# A nanobody against TraP, one replacement at a time

The surface this nanobody covers on the bacterial protein TraP combines strands, which present both nonpolar and polar side chains, with loops rich in charged residues. Nothing here is measured: every structure and every outcome is a computed prediction.

Target sequence: MSGPTMAPVDGRRELKPEGHELLLIANESRLLDKVVNGAWQSNYIGSRGGLPKGLYDLTGAERPGKTGATKSFEGNVLHVDKKHVYQLQSNDKGKSNMVRHDLSLYKSPPDIGSMTKVDYVRGAGQVVGREQTLER

Starting binder: QVQLVESGGGLVQAGGSLRLSCAASGSISGLYLRGWYRQAPGKERELVAAIIVFDSFTYYADSVKGRFTISRDNAKNTVYLQMNSLKPEDTAVYYCAALDLESFTDYWGQGTQVTVSS

Predicted starting complex, target first:
Amino acid sequence: MSGPTMAPVDGRRELKPEGHELLLIANESRLLDKVVNGAWQSNYIGSRGGLPKGLYDLTGAERPGKTGATKSFEGNVLHVDKKHVYQLQSNDKGKSNMVRHDLSLYKSPPDIGSMTKVDYVRGAGQVVGREQTLER
Amino acid sequence: QVQLVESGGGLVQAGGSLRLSCAASGSISGLYLRGWYRQAPGKERELVAAIIVFDSFTYYADSVKGRFTISRDNAKNTVYLQMNSLKPEDTAVYYCAALDLESFTDYWGQGTQVTVSS
């Protein structure tokens, strides 16, 4: 079991395939890093908002829908894009990993920083508990 | 341990220019992200410009694009913010920041005041 994206081995970022995305949370900022035309490009996407610092691999996130998982995932939402919700799952052993869920599982996009719990049965997910706050 | 020291702030008339400097010292080999933030009275701190040491990334807030330029002098381990065509809205305390990517430790300078008059 791998945790969330680990920091680069020697402070350099290994080049990934075109389109690979990482989320960097540091210096009171969130940056979205993406490989474009063979090089990393970064975009500022907002303030840190109290989220845990780290370099998170969005593209490499665990994908319970694809793997056919039967499991519950609980933790904070770190990022939301047009198709996915990215959750930092914390387990009982204090380790964390990035998990992505189809945005279609949610009635509305959840707020960054909110807690979410998603139960899967053979890859079919269902958001559990209180609905997220609707954006108007 | 990293220390960041800003300099170059001051009072300037609208339309003028200033160059801010941020010298880094200490265990600097792991520094990755270097940036400038600003905070005006009653407002939240905002990212103004940033550079990543290991690639060609630069970022500018929309409010400063075309007027501000971030640069780095590797030999002096110093990051600069060239601020041209200054406006009263640019009045703020400017902080430099750095991230050590290996430890994920944030470093901040003490801040330097920039005041743009009339």

Positions run sequentially along each chain rather than following an antibody numbering scheme. Each round alters the incumbent, the best design so far, and is judged against it.

## Round 1: F to N at position 104

In the binder's CDR3 loop, F104 rests on target G54 and L55, and its backbone hydrogen-bonds to K53. Is the asparagine variant better, worse or a tie?

Result: Predicted worse. N104 touches K53 and hydrogen-bonds to its backbone, but leaves G54 and L55. A small amide probably cannot replace the ring's nonpolar surface.

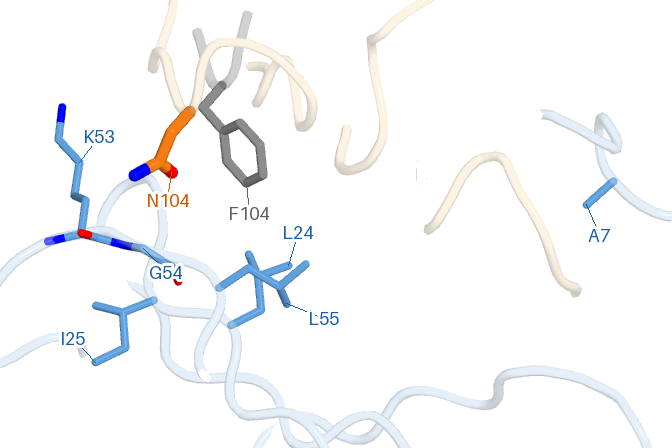
F to N at position 104 near target K53, G54 and L55, with the old side chain gray, the new one orange and target residues blue. Dashes in these pictures mark polar contacts in a single prediction; the text goes by what most predictions agree on, which may be fewer bonds.

## Round 2: F to T at position 104

The incumbent still has F104 against target G54 and L55. What happens to binding with threonine there?

Result: Binding probably deteriorates. No reliable pose emerges, so there are no contacts to interpret, but both failures suggest that this position needs nonpolar bulk.

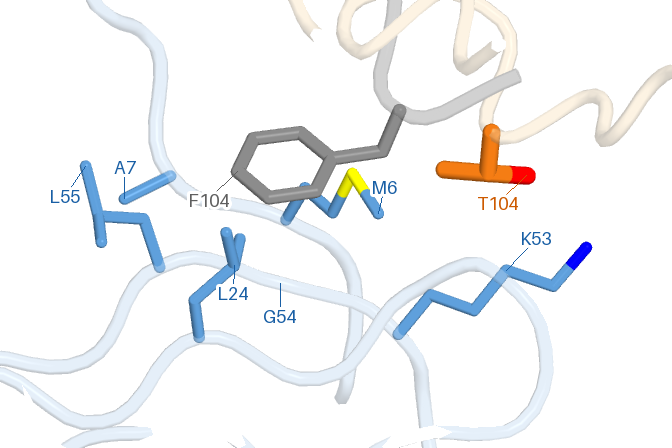
F to T at position 104, with target K53, G54 and L55.

## Round 3: Y to L at position 59

Binder Y59, in CDR2, leans on target Y44. Does leucine make the binder less sticky?

Result: No, it is predicted to be stickier, and this variant becomes the incumbent. L59 still meets Y44, while binder F57 gains contact with target Q41 and binder Y37 with target S29. The smaller side chain may let its neighbours settle closer.

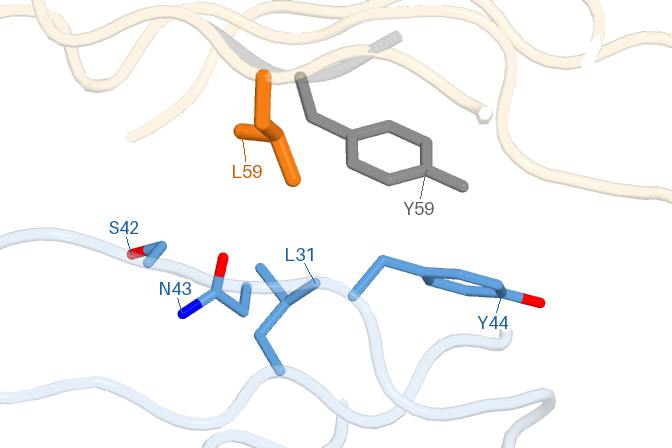
Y to L at position 59, with target L31, S42 and Y44.

## Round 4: L to W at position 99

Binder L99, in CDR3, lies against target L24 and A26. With tryptophan, do we call it better, worse or a tie?

Result: Predicted better, so W99 joins L59 in the incumbent. It keeps those partners and reaches G54, while binder Y32 gains a hydrogen bond to the backbone of target R12. The broad indole ring likely covers this nonpolar patch more fully.

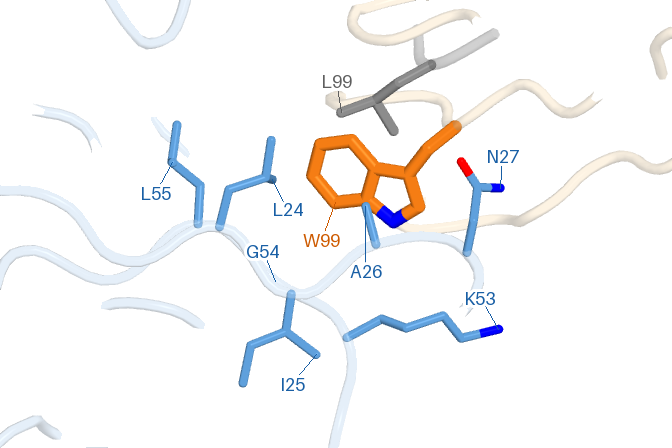
L to W at position 99, with target L24, A26 and G54.

## Round 5: A to L at position 97

Binder A97, at the base of CDR3, touches target N27. How does binding respond to leucine?

Result: It probably deteriorates sharply. The complex cannot be modelled with confidence. Crowding beside N27 is a plausible cause, though no contacts confirm it.

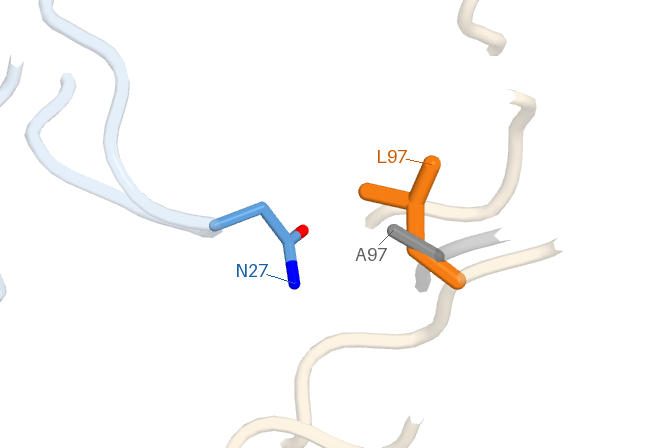
A to L at position 97, with target N27.

## Round 6: L to Q at position 101

Binder L101, in CDR3, contacts target A7, D10 and L55. Does glutamine cost the binder any stickiness?

Result: No, it is predicted to be about equally sticky, and the incumbent stays. The pose shifts, with Q101 hydrogen-bonding to target R13 and the backbone of G11 and R12. These polar contacts may simply offset the ones given up.

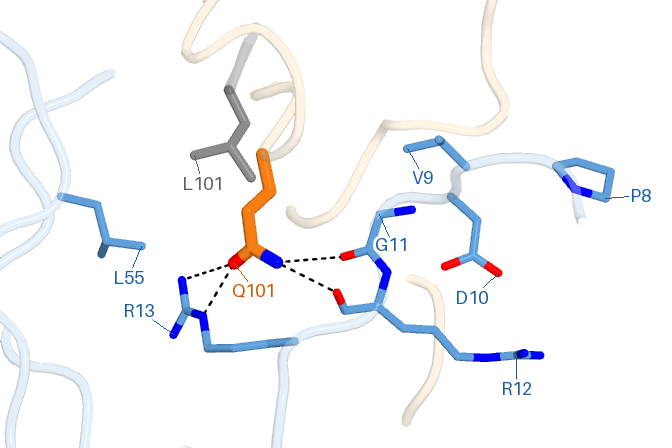
L to Q at position 101, with target G11, R12, R13 and L55.

## Round 7: D to E at position 106

Binder D106, in CDR3, hydrogen-bonds to the side chain and backbone of target N27 and forms a salt bridge with K53, despite the like charge of nearby E28. Is glutamate better, worse or a tie?

Result: Predicted far worse. E106 keeps the bond to the N27 backbone but loses the one to its side chain, and pairs with R48 instead of K53. The charge is unchanged, so aspartate's shorter reach seems to matter.

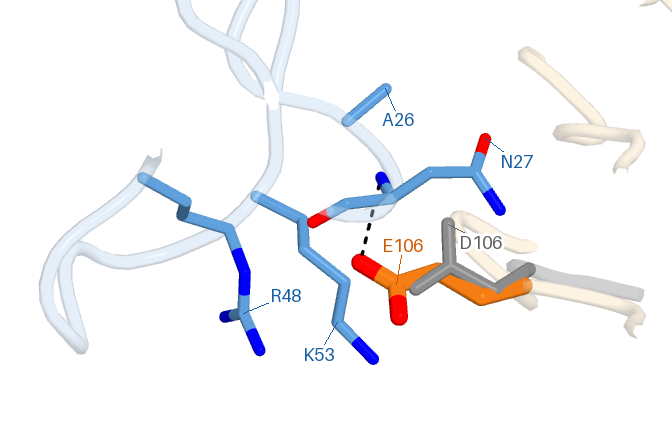
D to E at position 106, with target N27, R48 and K53.

## Round 8: A to M at position 98

Binder A98, in CDR3, hydrogen-bonds through its backbone to target N27. What does methionine do to binding?

Result: Binding is expected to weaken greatly. The backbone bond survives, but M98 adds no contact, and binder Y37 loses its hold on target E28. The contacts explain little of so large a drop; the extra bulk may disturb the binder's own loops.

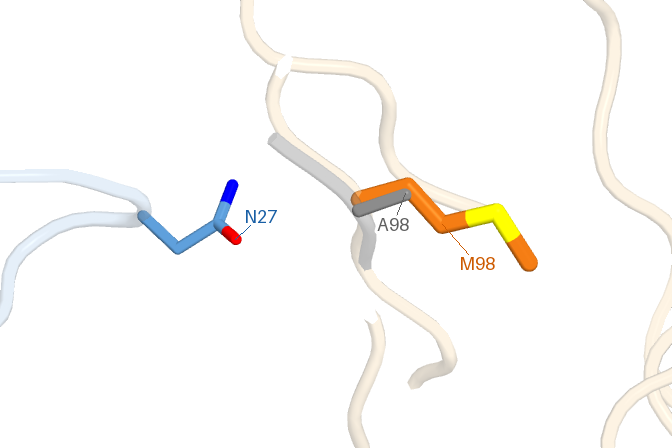
A to M at position 98, with target N27.

## Round 9: D to T at position 55

Binder D55, in CDR2, forms a salt bridge with target R12 in the incumbent. Is the binder less sticky with threonine?

Result: Yes, less sticky by prediction. T55 only grazes target W40, and binder Y32 loses its bond to the R12 backbone. Removing the negative charge probably loosens the grip on this arginine-bearing loop.

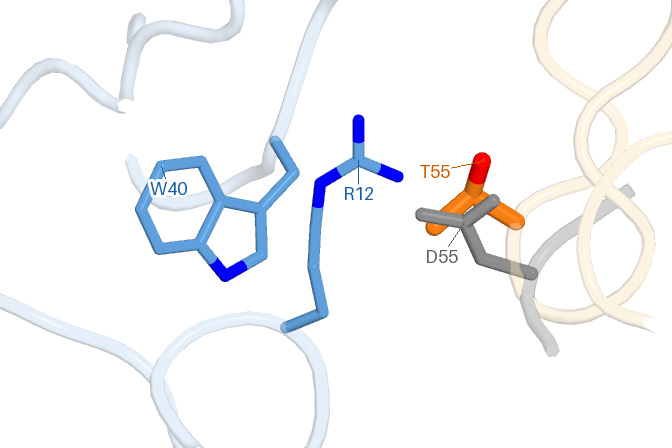
D to T at position 55, with target R12 and W40.

## Round 10: F to W at position 54

Binder F54, in CDR2, sits against target R13. Which verdict fits tryptophan: better, worse or tie?

Result: A predicted tie, so F54 remains. W54 meets the same arginine and nothing new. Either ring apparently provides enough flat surface for it.

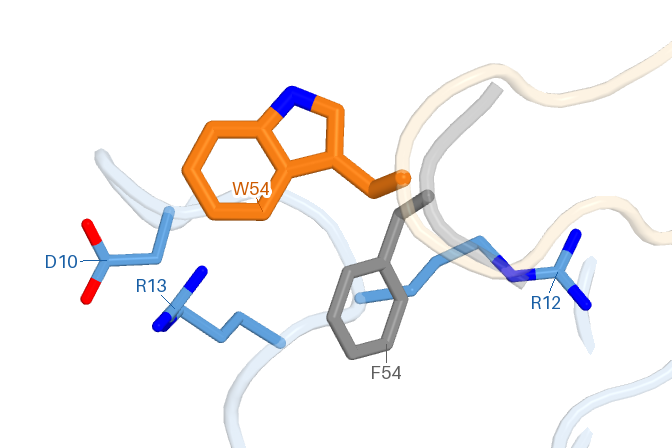
F to W at position 54, with target D10, R12 and R13.

## Round 11: F to L at position 57

Binder F57, in CDR2, covers target Q41 and S42. Where does binding go with leucine?

Result: It probably stays level, and F57 is kept. L57 holds both contacts and adds W40, while binder Y32 and I52 shift toward target R13. An aromatic ring seems dispensable here.

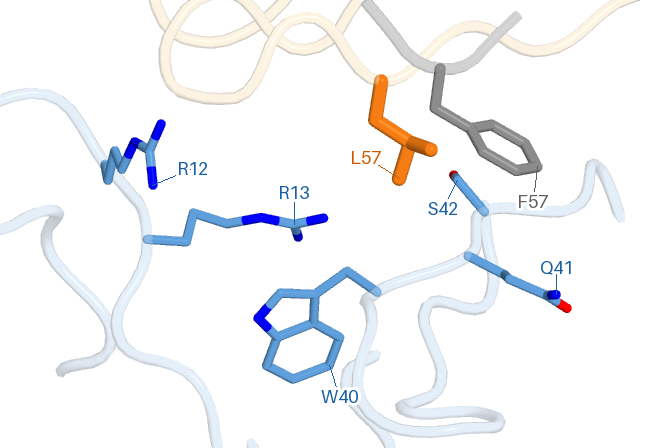
F to L at position 57, with target W40, Q41 and S42.

## Round 12: I to F at position 52

Binder I52, in CDR2, touches only target R12. Does phenylalanine reduce stickiness?

Result: No, the modelled binder is stickier, and F52 enters the incumbent. It retains R12 and extends to target L24 and S42, likely filling space between loop and strands that isoleucine leaves open.

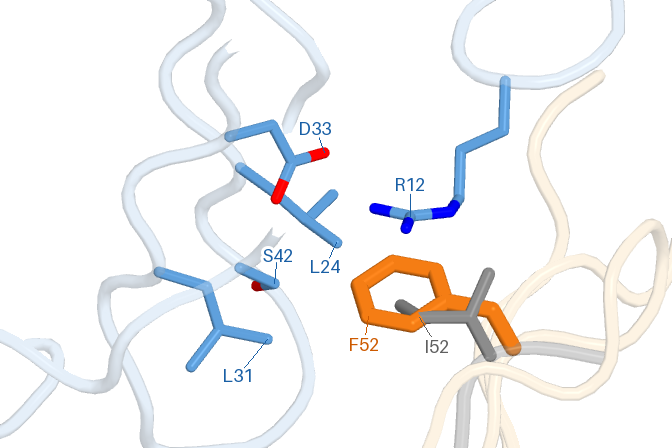
I to F at position 52, with target R12, L24 and S42.

## Round 13: F to E at position 52

Binder F52 now spans target R12, L24 and S42. Would you tag glutamate better, worse or a tie?

Result: Predicted far worse. E52 makes a salt bridge with R12 but abandons L24 and S42. The pose shifts, and binder Y32 also loses L24. An ion pair apparently cannot make up for the nonpolar filling that phenylalanine and, less fully, isoleucine provide.

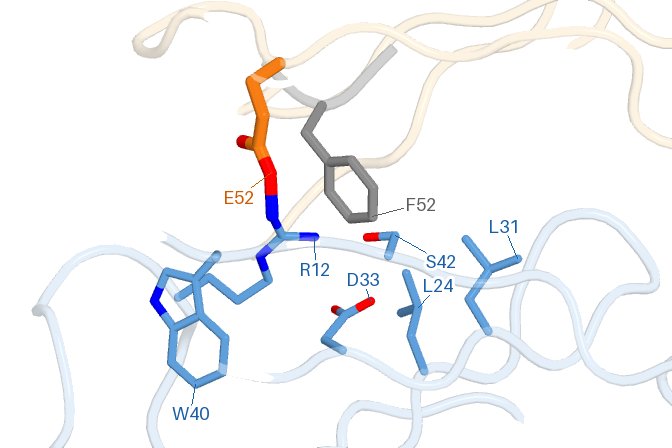
F to E at position 52, with target R12, L24 and S42.

## Round 14: Y to F at position 32

Binder Y32, in CDR1, nestles among target G11, R12, L24 and L55 and hydrogen-bonds to the R12 backbone. What becomes of binding with phenylalanine?

Result: It probably deteriorates. F32 still touches R12 and L24, but the hydrogen bond and the contacts with G11 and L55 disappear. The tyrosine hydroxyl likely anchors the ring against the target loop.

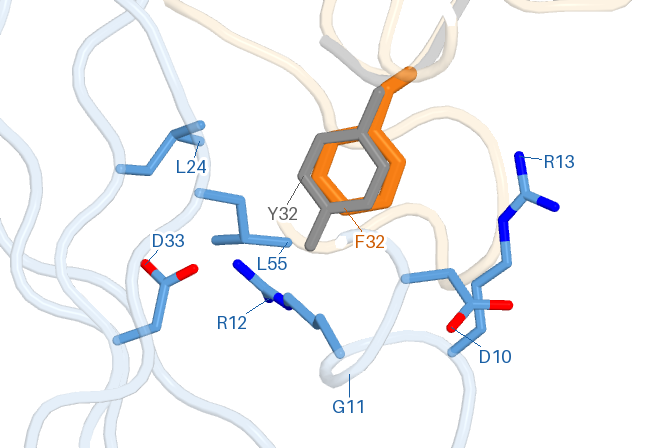
Y to F at position 32, with target G11, R12, L24 and L55.

## Round 15: D to Y at position 106

Binder D106 still links target N27 and K53. Does tyrosine leave the binder less sticky?

Result: Yes, it is predicted to be much less sticky, with no trustworthy pose. Together with the glutamate result, this suggests a site suited to a short acidic side chain.

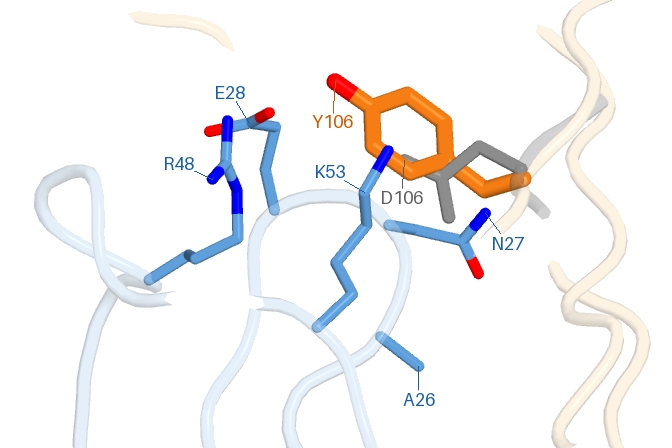
D to Y at position 106, overlaid on the incumbent's pose, with target N27, E28 and K53.

## The best design

The best design carries Y to L at position 59, L to W at position 99 and I to F at position 52. It is predicted to bind far better than the starting nanobody, and its interface is modelled with confidence. In this complex, binder L59 lies against target L31.

Final binder: QVQLVESGGGLVQAGGSLRLSCAASGSISGLYLRGWYRQAPGKERELVAAIFVFDSFTLYADSVKGRFTISRDNAKNTVYLQMNSLKPEDTAVYYCAAWDLESFTDYWGQGTQVTVSS

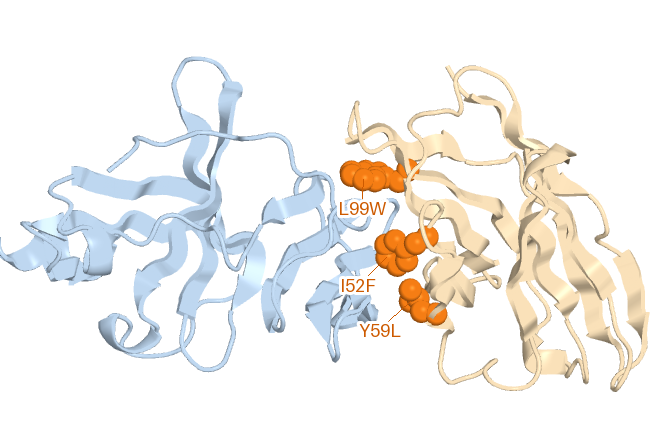
The whole final complex, with the target pale blue, the binder pale orange and side chains that differ from the start as orange spheres.

## What TraP wants from a binder

The predictions favor large aromatic side chains over the target's L24, A26, G54 and L55 patch, supplied by binder F52, W99 and F104. At target R12, they favor the hydrogen bond from binder Y32 and the negative charge of D55. Around target N27, they favor a close fit: alanine at binder positions 97 and 98, and aspartate at 106, which also pairs with K53. Framework residues Y37 and W108 contact N27 and E28 too, but are untested.

Leucine is preferred to tyrosine at binder position 59, while 54, 57 and 101 accept the alternatives tried without predicted gain. The models argue against extra bulk at 97, 98 or 106, small polar residues at 104, and trading the ring at 52 for a negative charge, even one that forms a salt bridge.